Mutating a helical minibinder against a lipoate–protein ligase

A tryptophan in a loop is the most distinctive residue of the site considered here, on a lipoate–protein ligase from a Desulfobacterales bacterium. All structures and binding effects below were predicted by computer, and none was measured in a laboratory.

Target sequence: MQQRDKDEALQIKMDELKTLMMNDSWLYIRAGTKIVHEVHKARGGLIRADFEVREGRLGRVCLSGDFFYFPGKAVTRLESRLEGRPTEEAPTVLTQFYSEEGIEIPGIKVDDWMKVLDVRGR

Starting binder sequence: HSSEEELEELEEALEFLRQLMREVRKVLEEAAKLGNEDMMRQAARLFREILRQYREVAERKRRAQ

The two are predicted to dock like this:
Amino acid sequence: MQQRDKDEALQIKMDELKTLMMNDSWLYIRAGTKIVHEVHKARGGLIRADFEVREGRLGRVCLSGDFFYFPGKAVTRLESRLEGRPTEEAPTVLTQFYSEEGIEIPGIKVDDWMKVLDVRGR
Amino acid sequence: HSSEEELEELEEALEFLRQLMREVRKVLEEAAKLGNEDMMRQAARLFREILRQYREVAERKRRAQ
Repeated sequence: MQQRDKDEALQIKMDELKTLMMNDSWLYIRAGTKIVHEVHKARGGLIRADFEVREGRLGRVCLSGDFFYFPGKAVTRLESRLEGRPTEEAPTVLTQFYSEEGIEIPGIKVDDWMKVLDVRGR
Repeated sequence: HSSEEELEELEEALEFLRQLMREVRKVLEEAAKLGNEDMMRQAARLFREILRQYREVAERKRRAQ
């Protein structure tokens, strides 16, 4: 690589680092907000959680993946119940959710969701 | 929220800033090998800014303990 190409690559890297300094996830961490992305392969399929943690509480929560669920609003309902709750309450919220009549998410249990929602030690 | 959760969040911010400082240091070293003084100055300025913010977060962690 010629010197000019190396200088250009270095400028690109510097611009990337400046952008990372202004990155939203850094700003969220500095403001006490943590952004979490986790995946886990459960018996019933791949599950993914993308969520915010702010001052020990769950913020916006997005649950997704390749799994069967019923009714069609089951996942949206679970997301809404998690939002705003202290992170340590997630197992209780999940247990209550699975106790509701008509909820079917085969092969995905409370422990599976906790593998993507448990932020302790991270 | 708990003080333990706040301390964990602050430590993660410190680790992120340490990673950024390591990457900027690598840029500084490469710029020096190339004799690129302008890039060296840019890297030094960014390192100082990251270090300033690192110190602010570290102070917040001390106060939270």

The binder had 65 residues, arranged as two helices joined by a loop, and the model could not place it reliably on the target. Each mutant was made from the running best, initially this starting design, and compared with it.

The first mutant combined E12Q in the first helix, N36E in the loop and Q42I in the second helix. Its predicted affinity for the target decreased. Charge was removed in one place and added in another, and a polar amide became hydrophobic, but with no reliable placement before or after, the loss could not be traced to a contact.

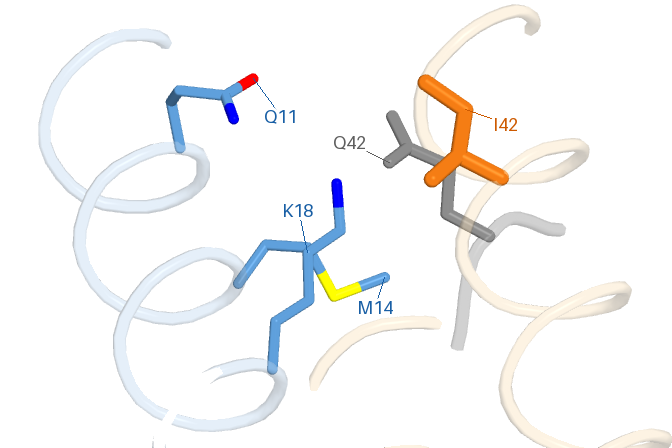
Q42I near target Gln11, Met14 and Lys18, with the old side chain in gray, the new one in orange and target residues in blue. In every panel, a dashed line is a polar contact in that particular model; a bond that most other predictions lack is treated as absent in the text.

E12G and A13V in the first helix, with R60Q in the second, were predicted to make the binder neither tighter nor looser. Glycine and valine generally suit helices less well than the residues they replaced, but the docking stayed too uncertain to show any consequence.

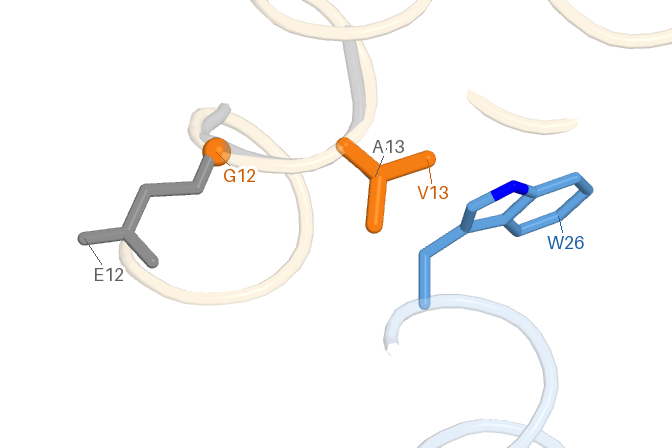
A13V and E12G, with target Trp26.

The variant with E12Q, L34S and A43R was predicted to bind less strongly. It gave up a leucine late in the first helix and put a long, charged side chain in the second. Neither form docked convincingly, and no single mutation could be blamed.

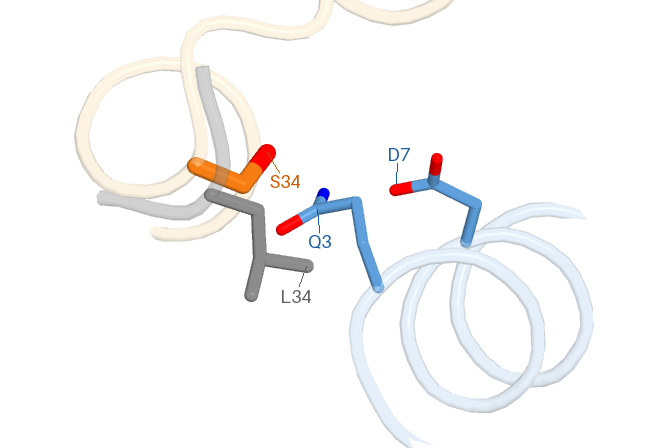
L34S, with target Gln3 and Asp7.

For the binder carrying R45K, the predicted association was on par with the running best. This second-helix swap kept the positive charge and left the binding arrangement unresolved.

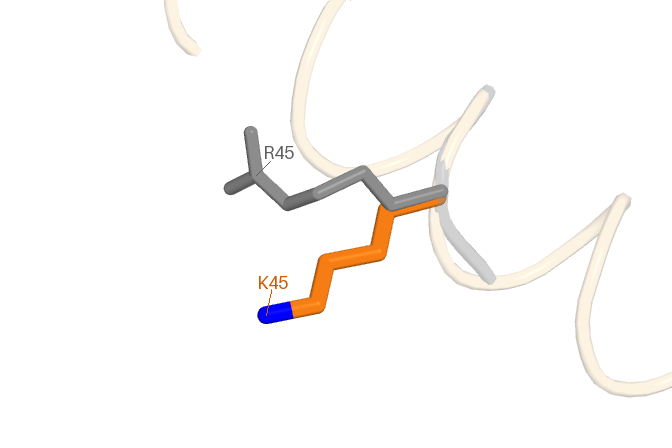
R45K, with no target residue near enough to draw.

Per the model, binding after Q53D moved neither up nor down. An acid replaced an amide in the second helix, with no dependable partner on the target for either.

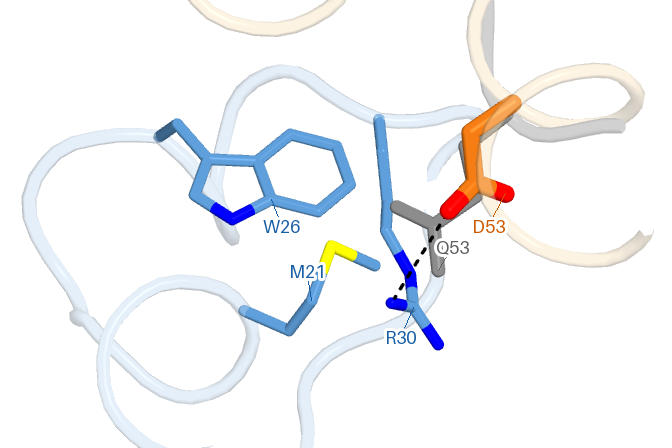
Q53D, with target Met21, Trp26 and Arg30.

The V27Y variant's computed affinity decreased. The aromatic ring may have been too bulky for this spot in the first helix, though the placement was too uncertain to confirm it.

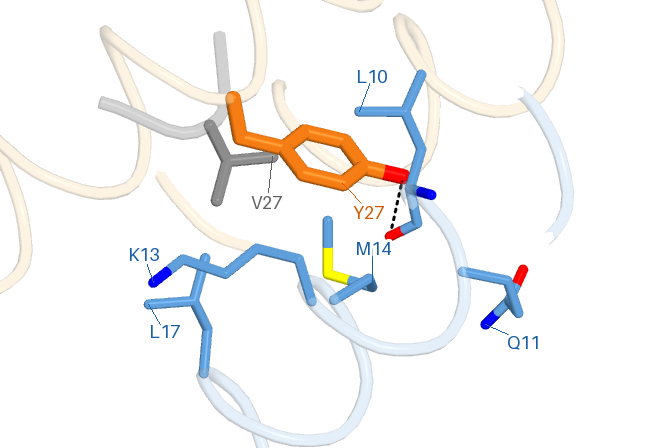
V27Y, with target Leu10, Gln11, Lys13, Met14 and Leu17.

L17N left the modelled binding about as tight as before. A hydrophobic first-helix residue became polar, in a binder that still had no well-defined interface.

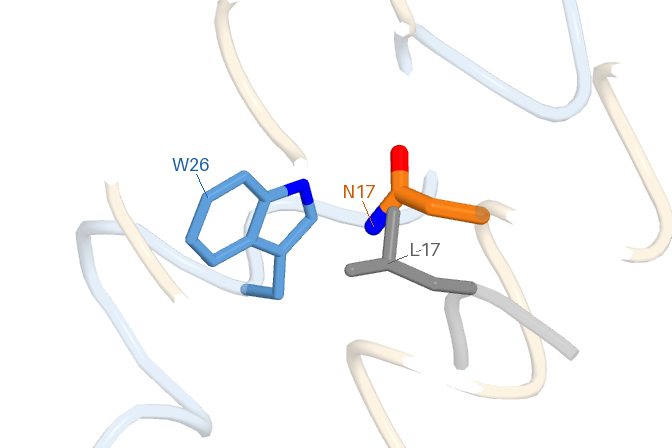
L17N, with target Trp26.

The E12R variant was expected to bind about as strongly as the running best. Reversing this charge on the first helix did not settle the binder onto the target.

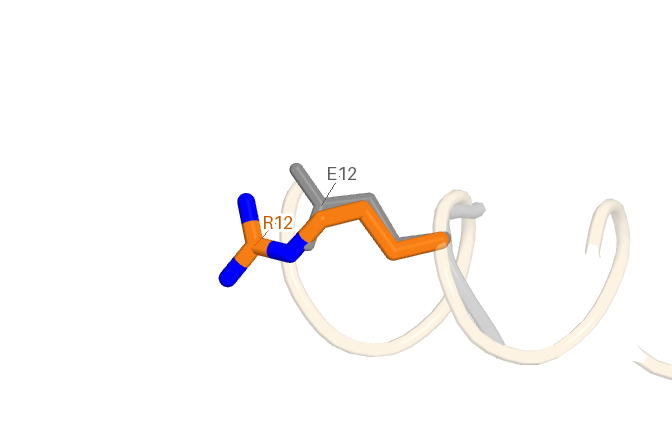
E12R, with no target residue near enough to draw.

With Q42E, the modelled association was again on par with the running best. The side chain kept its shape and gained a negative charge, but no trustworthy contacts emerged. The starting design remained the running best.

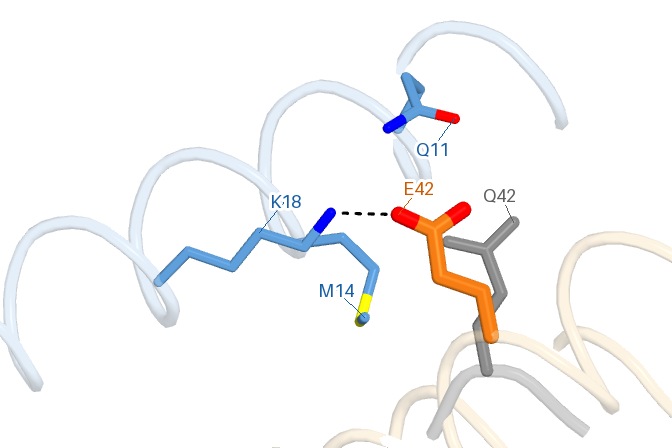
Q42E, with target Gln11, Met14 and Lys18.

The next mutant combined E9R in the first helix with I50G and Q53D in the second. Predicted binding moved sharply upward, and the binder now docked in a well-defined way. Its Asp53 formed salt bridges with target Arg30 and Arg60, two loop arginines well suited to a carboxylate. Binder Arg9 only brushed target Tyr28, and binder Gly50 grazed target Met21.

Q53D alone had made no difference, so the gain needed at least one of the other mutations. Perhaps removing the isoleucine let the helix approach closely enough for the aspartate to reach its partners, but that was not tested separately. All three mutations were carried forward.

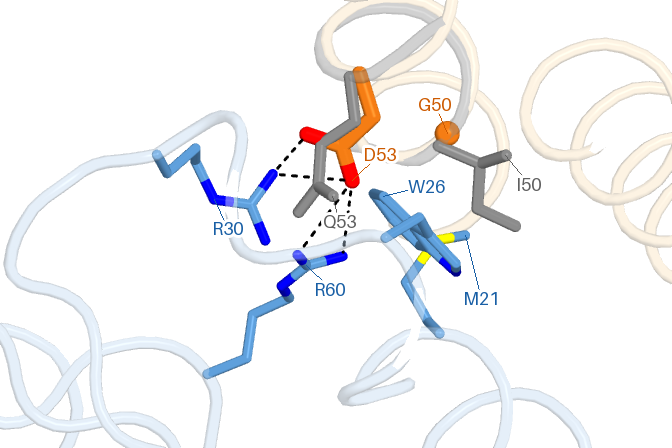
Q53D and I50G, with target Met21, Trp26, Arg30 and Arg60.

With L20V, N36R and Q42M together, predicted affinity decreased greatly. Binder Leu20 had nestled against target Leu17, Leu20 and Met21. Binder Asn36 had hydrogen-bonded to target Asp7, while binder Gln42 had hydrogen-bonded to target Gln11 and Lys18 and touched Met14 and Thr76. The mutant could no longer be placed reliably. Shortening the leucine or losing either amide could have been responsible.

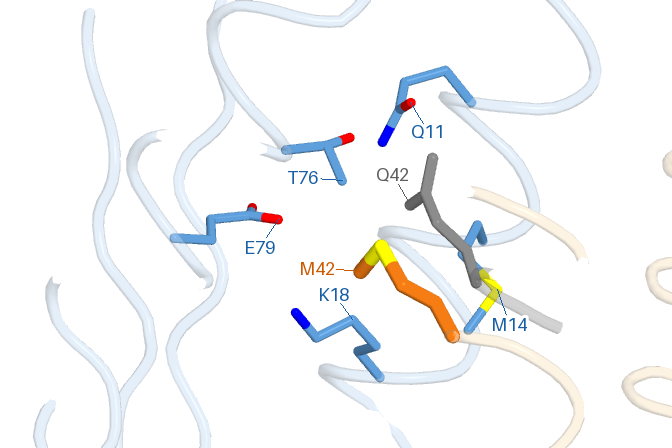
Q42M, with target Gln11, Met14, Lys18, Thr76 and Glu79.

R45K, tried on the new running best, was predicted to make it a tighter binder. Binder Arg45 had formed a salt bridge with target Glu83. The lysine instead hydrogen-bonded to the backbone of target Val61 and lay against Cys62 and Glu79.

Nearby, binder Asp38 left target Lys73 and hydrogen-bonded to Tyr69, binder Arg41 gained a hydrogen bond to the backbone of target Leu63, and binder Glu49 was no longer close to the like charge of target Glu83. Binder Val27 also shifted from target Met14 to Leu10. The slimmer lysine seemed to let the second helix settle better, an advantage that the poorly docked starting design may have had no way to show. R45K was kept.

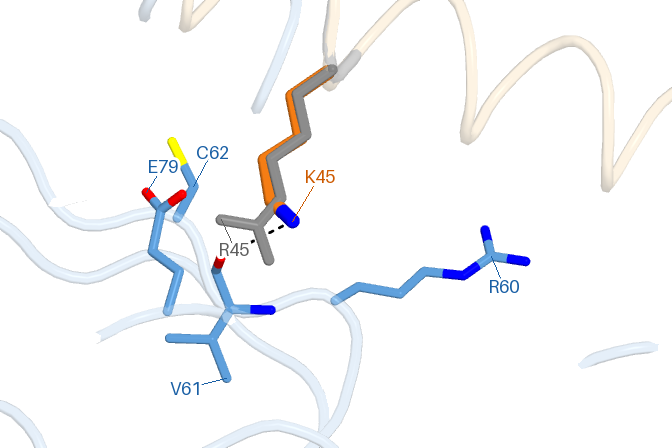
R45K, with target Arg60, Val61, Cys62 and Glu79.

The V24S variant was predicted to bind less strongly. Binder Val24, in the first helix, had rested against target Leu17, which the serine hardly reached. A small polar group was presumably a poor substitute for valine's methyl groups beside a leucine.

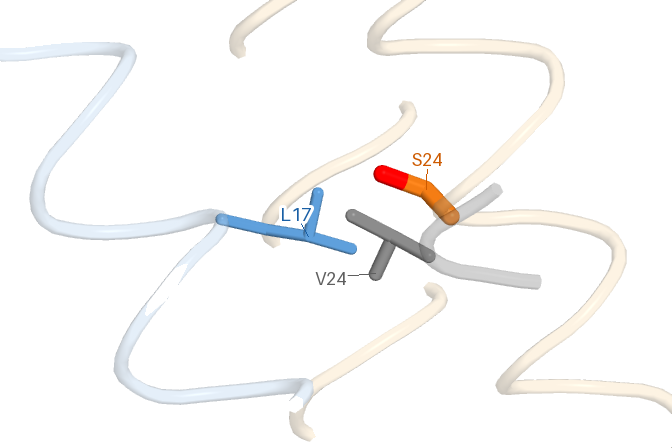
V24S, with target Leu17.

For the binder carrying E12R, the predicted association was this time disfavored relative to the running best. Neither glutamate nor arginine made a lasting contact with the target. Binder Lys45 lost touch with target Cys62, but the contacts offered no clear explanation.

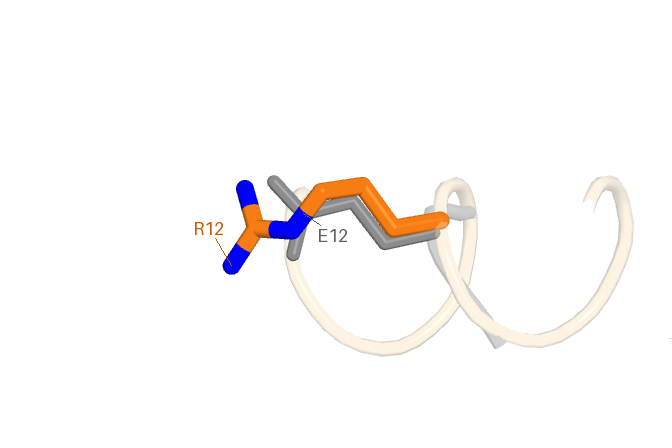
E12R, with no target residue near enough to draw.

Per the model, binding after F16L, Q42I and E49V moved steeply downward. Binder Phe16 had lain against target Leu20 and Trp26, binder Gln42 had hydrogen-bonded to target Gln11 and Lys18, and binder Glu49 had leaned on target Arg60. The defined docking disappeared. Every mutant that made position 42 hydrophobic had fared worse, which hinted that the amide mattered, although each also carried other mutations.

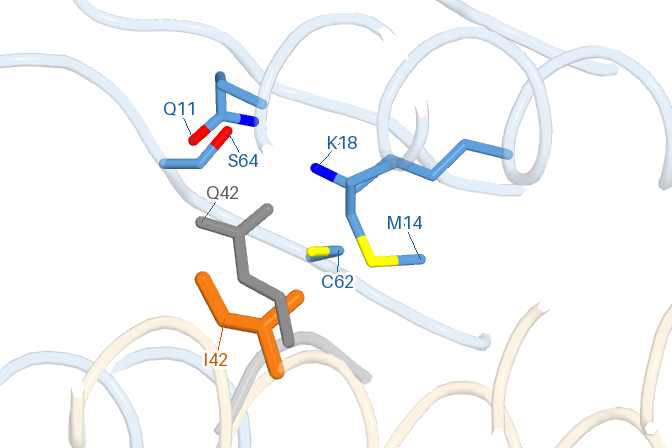
Q42I laid onto the earlier design's pose, with target Gln11, Met14, Lys18, Cys62 and Ser64.

The A43I variant's predicted affinity decreased greatly. Binder Ala43 had just grazed target Met14, whereas the isoleucine pressed against it, and binder Val27 gained contact with target Leu17. The added contacts did not explain the loss. A larger, branched side chain may have crowded the interface or strained the binder's own helices.

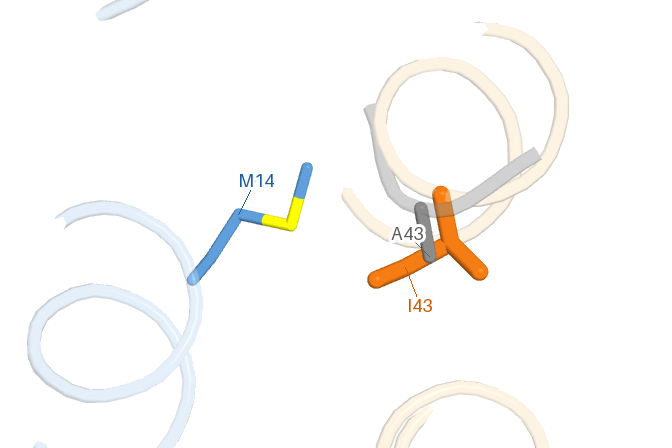
A43I, with target Met14.

M39R was expected to make a much looser binder. Binder Met39, early in the second helix, had fitted against Leu10, Gln11 and Met14 of a target helix. With arginine, the docking became uncertain, plausibly because this largely hydrophobic patch could not accommodate a charge.

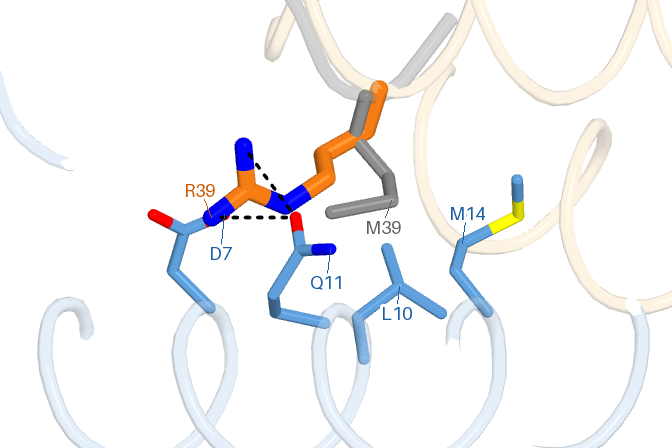
M39R, with target Asp7, Leu10, Gln11 and Met14.

The variant with R9K, L34T and D53K was predicted to bind far less strongly. Binder position 9 had no lasting contact either way. Binder Leu34 had touched target Gln3 and Lys6, with a backbone hydrogen bond to Gln3, but the threonine kept only a glancing contact with Gln3. Binder Lys53 gave up the salt bridges to target Arg30 and Arg60, pairing with Asp24 and lying against Met21 and Trp26 instead.

The binder shifted as a whole. Its Val27 regained target Met14, but its Asp38 lost the bond to target Tyr69, and its Arg41 lost both the target Leu63 backbone and a salt bridge with Glu79. Repulsion between the new lysine and the target arginines was a plausible cause, though the shortened residue at 34 could have contributed.

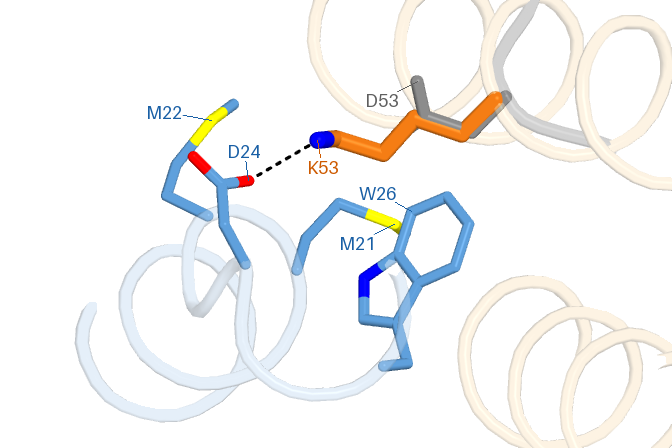
D53K, with target Met21, Met22, Asp24 and Trp26.

For the binder carrying E49Y, the predicted association was strongly favored over the running best. The tyrosine, like the glutamate before it, lay against target Arg60, while binder Lys45 gained a salt bridge with target Glu79 and lost contact with Cys62. An aromatic ring offers arginine a broad surface and can make a cation–π interaction, which may explain the gain, along with the removal of an acid from the neighborhood of target Glu83. E49Y was kept.

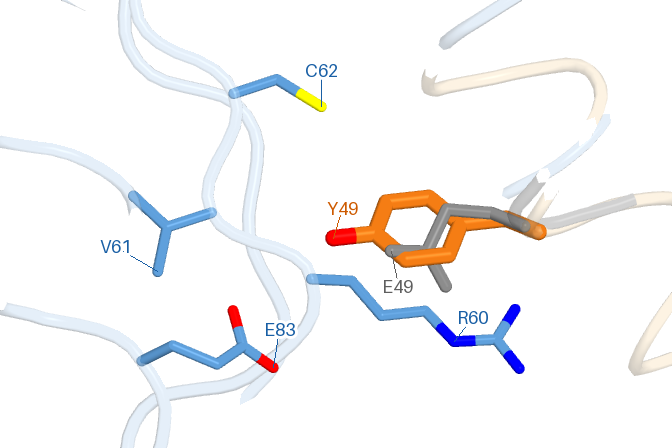
E49Y, with target Arg60, Val61, Cys62 and Glu83.

This was the best design overall. It carried E9R, R45K, E49Y, I50G and Q53D, had a confidently modelled interface, and was predicted to bind far better than the starting design.

Final binder sequence: HSSEEELERLEEALEFLRQLMREVRKVLEEAAKLGNEDMMRQAAKLFRYGLRDYREVAERKRRAQ

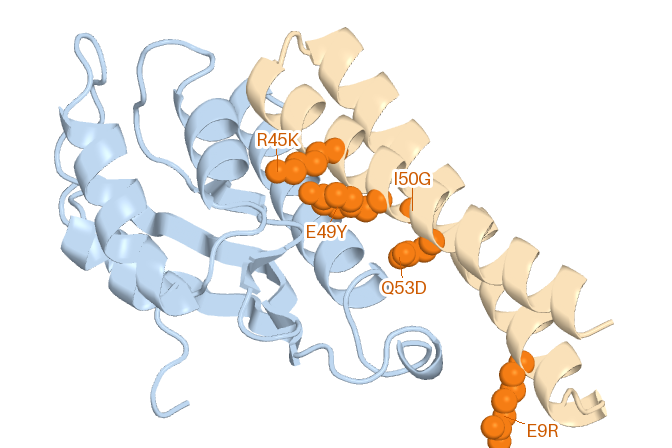
The whole final complex, with the target in pale blue, the binder in pale orange and the side chains that differ from the start as orange spheres.

For this target, the predictions favored a hydrophobic face bordered by specific polar contacts. Binder Phe16 and Leu17 met target Trp26, while binder Leu20, Val24, Leu34, Met39 and Leu46 covered the helical surface running from target Gln3 to Met21. Single mutations supported keeping positions 24 and 39 hydrophobic and position 43 small. Amides at binder positions 36 and 42 supplied hydrogen bonds to target Asp7, Gln11 and Lys18.

Along the second helix, the predictions favored lysine at 45, which reached the target Val61 backbone and Glu79, and tyrosine at 49 against target Arg60. Binder Asp38 and Arg41 added bonds to target Tyr69, Leu63 and Glu79. Aspartate at 53 paired with target Arg30 and Arg60, but its benefit appeared only in the company of Gly50 and Arg9. The predictions disfavored serine at 24, arginine at 12 or 39 and a bulky branch at 43. With less certainty, since these came in combinations, they also argued against a hydrophobic residue at 42 and a positive charge at 53.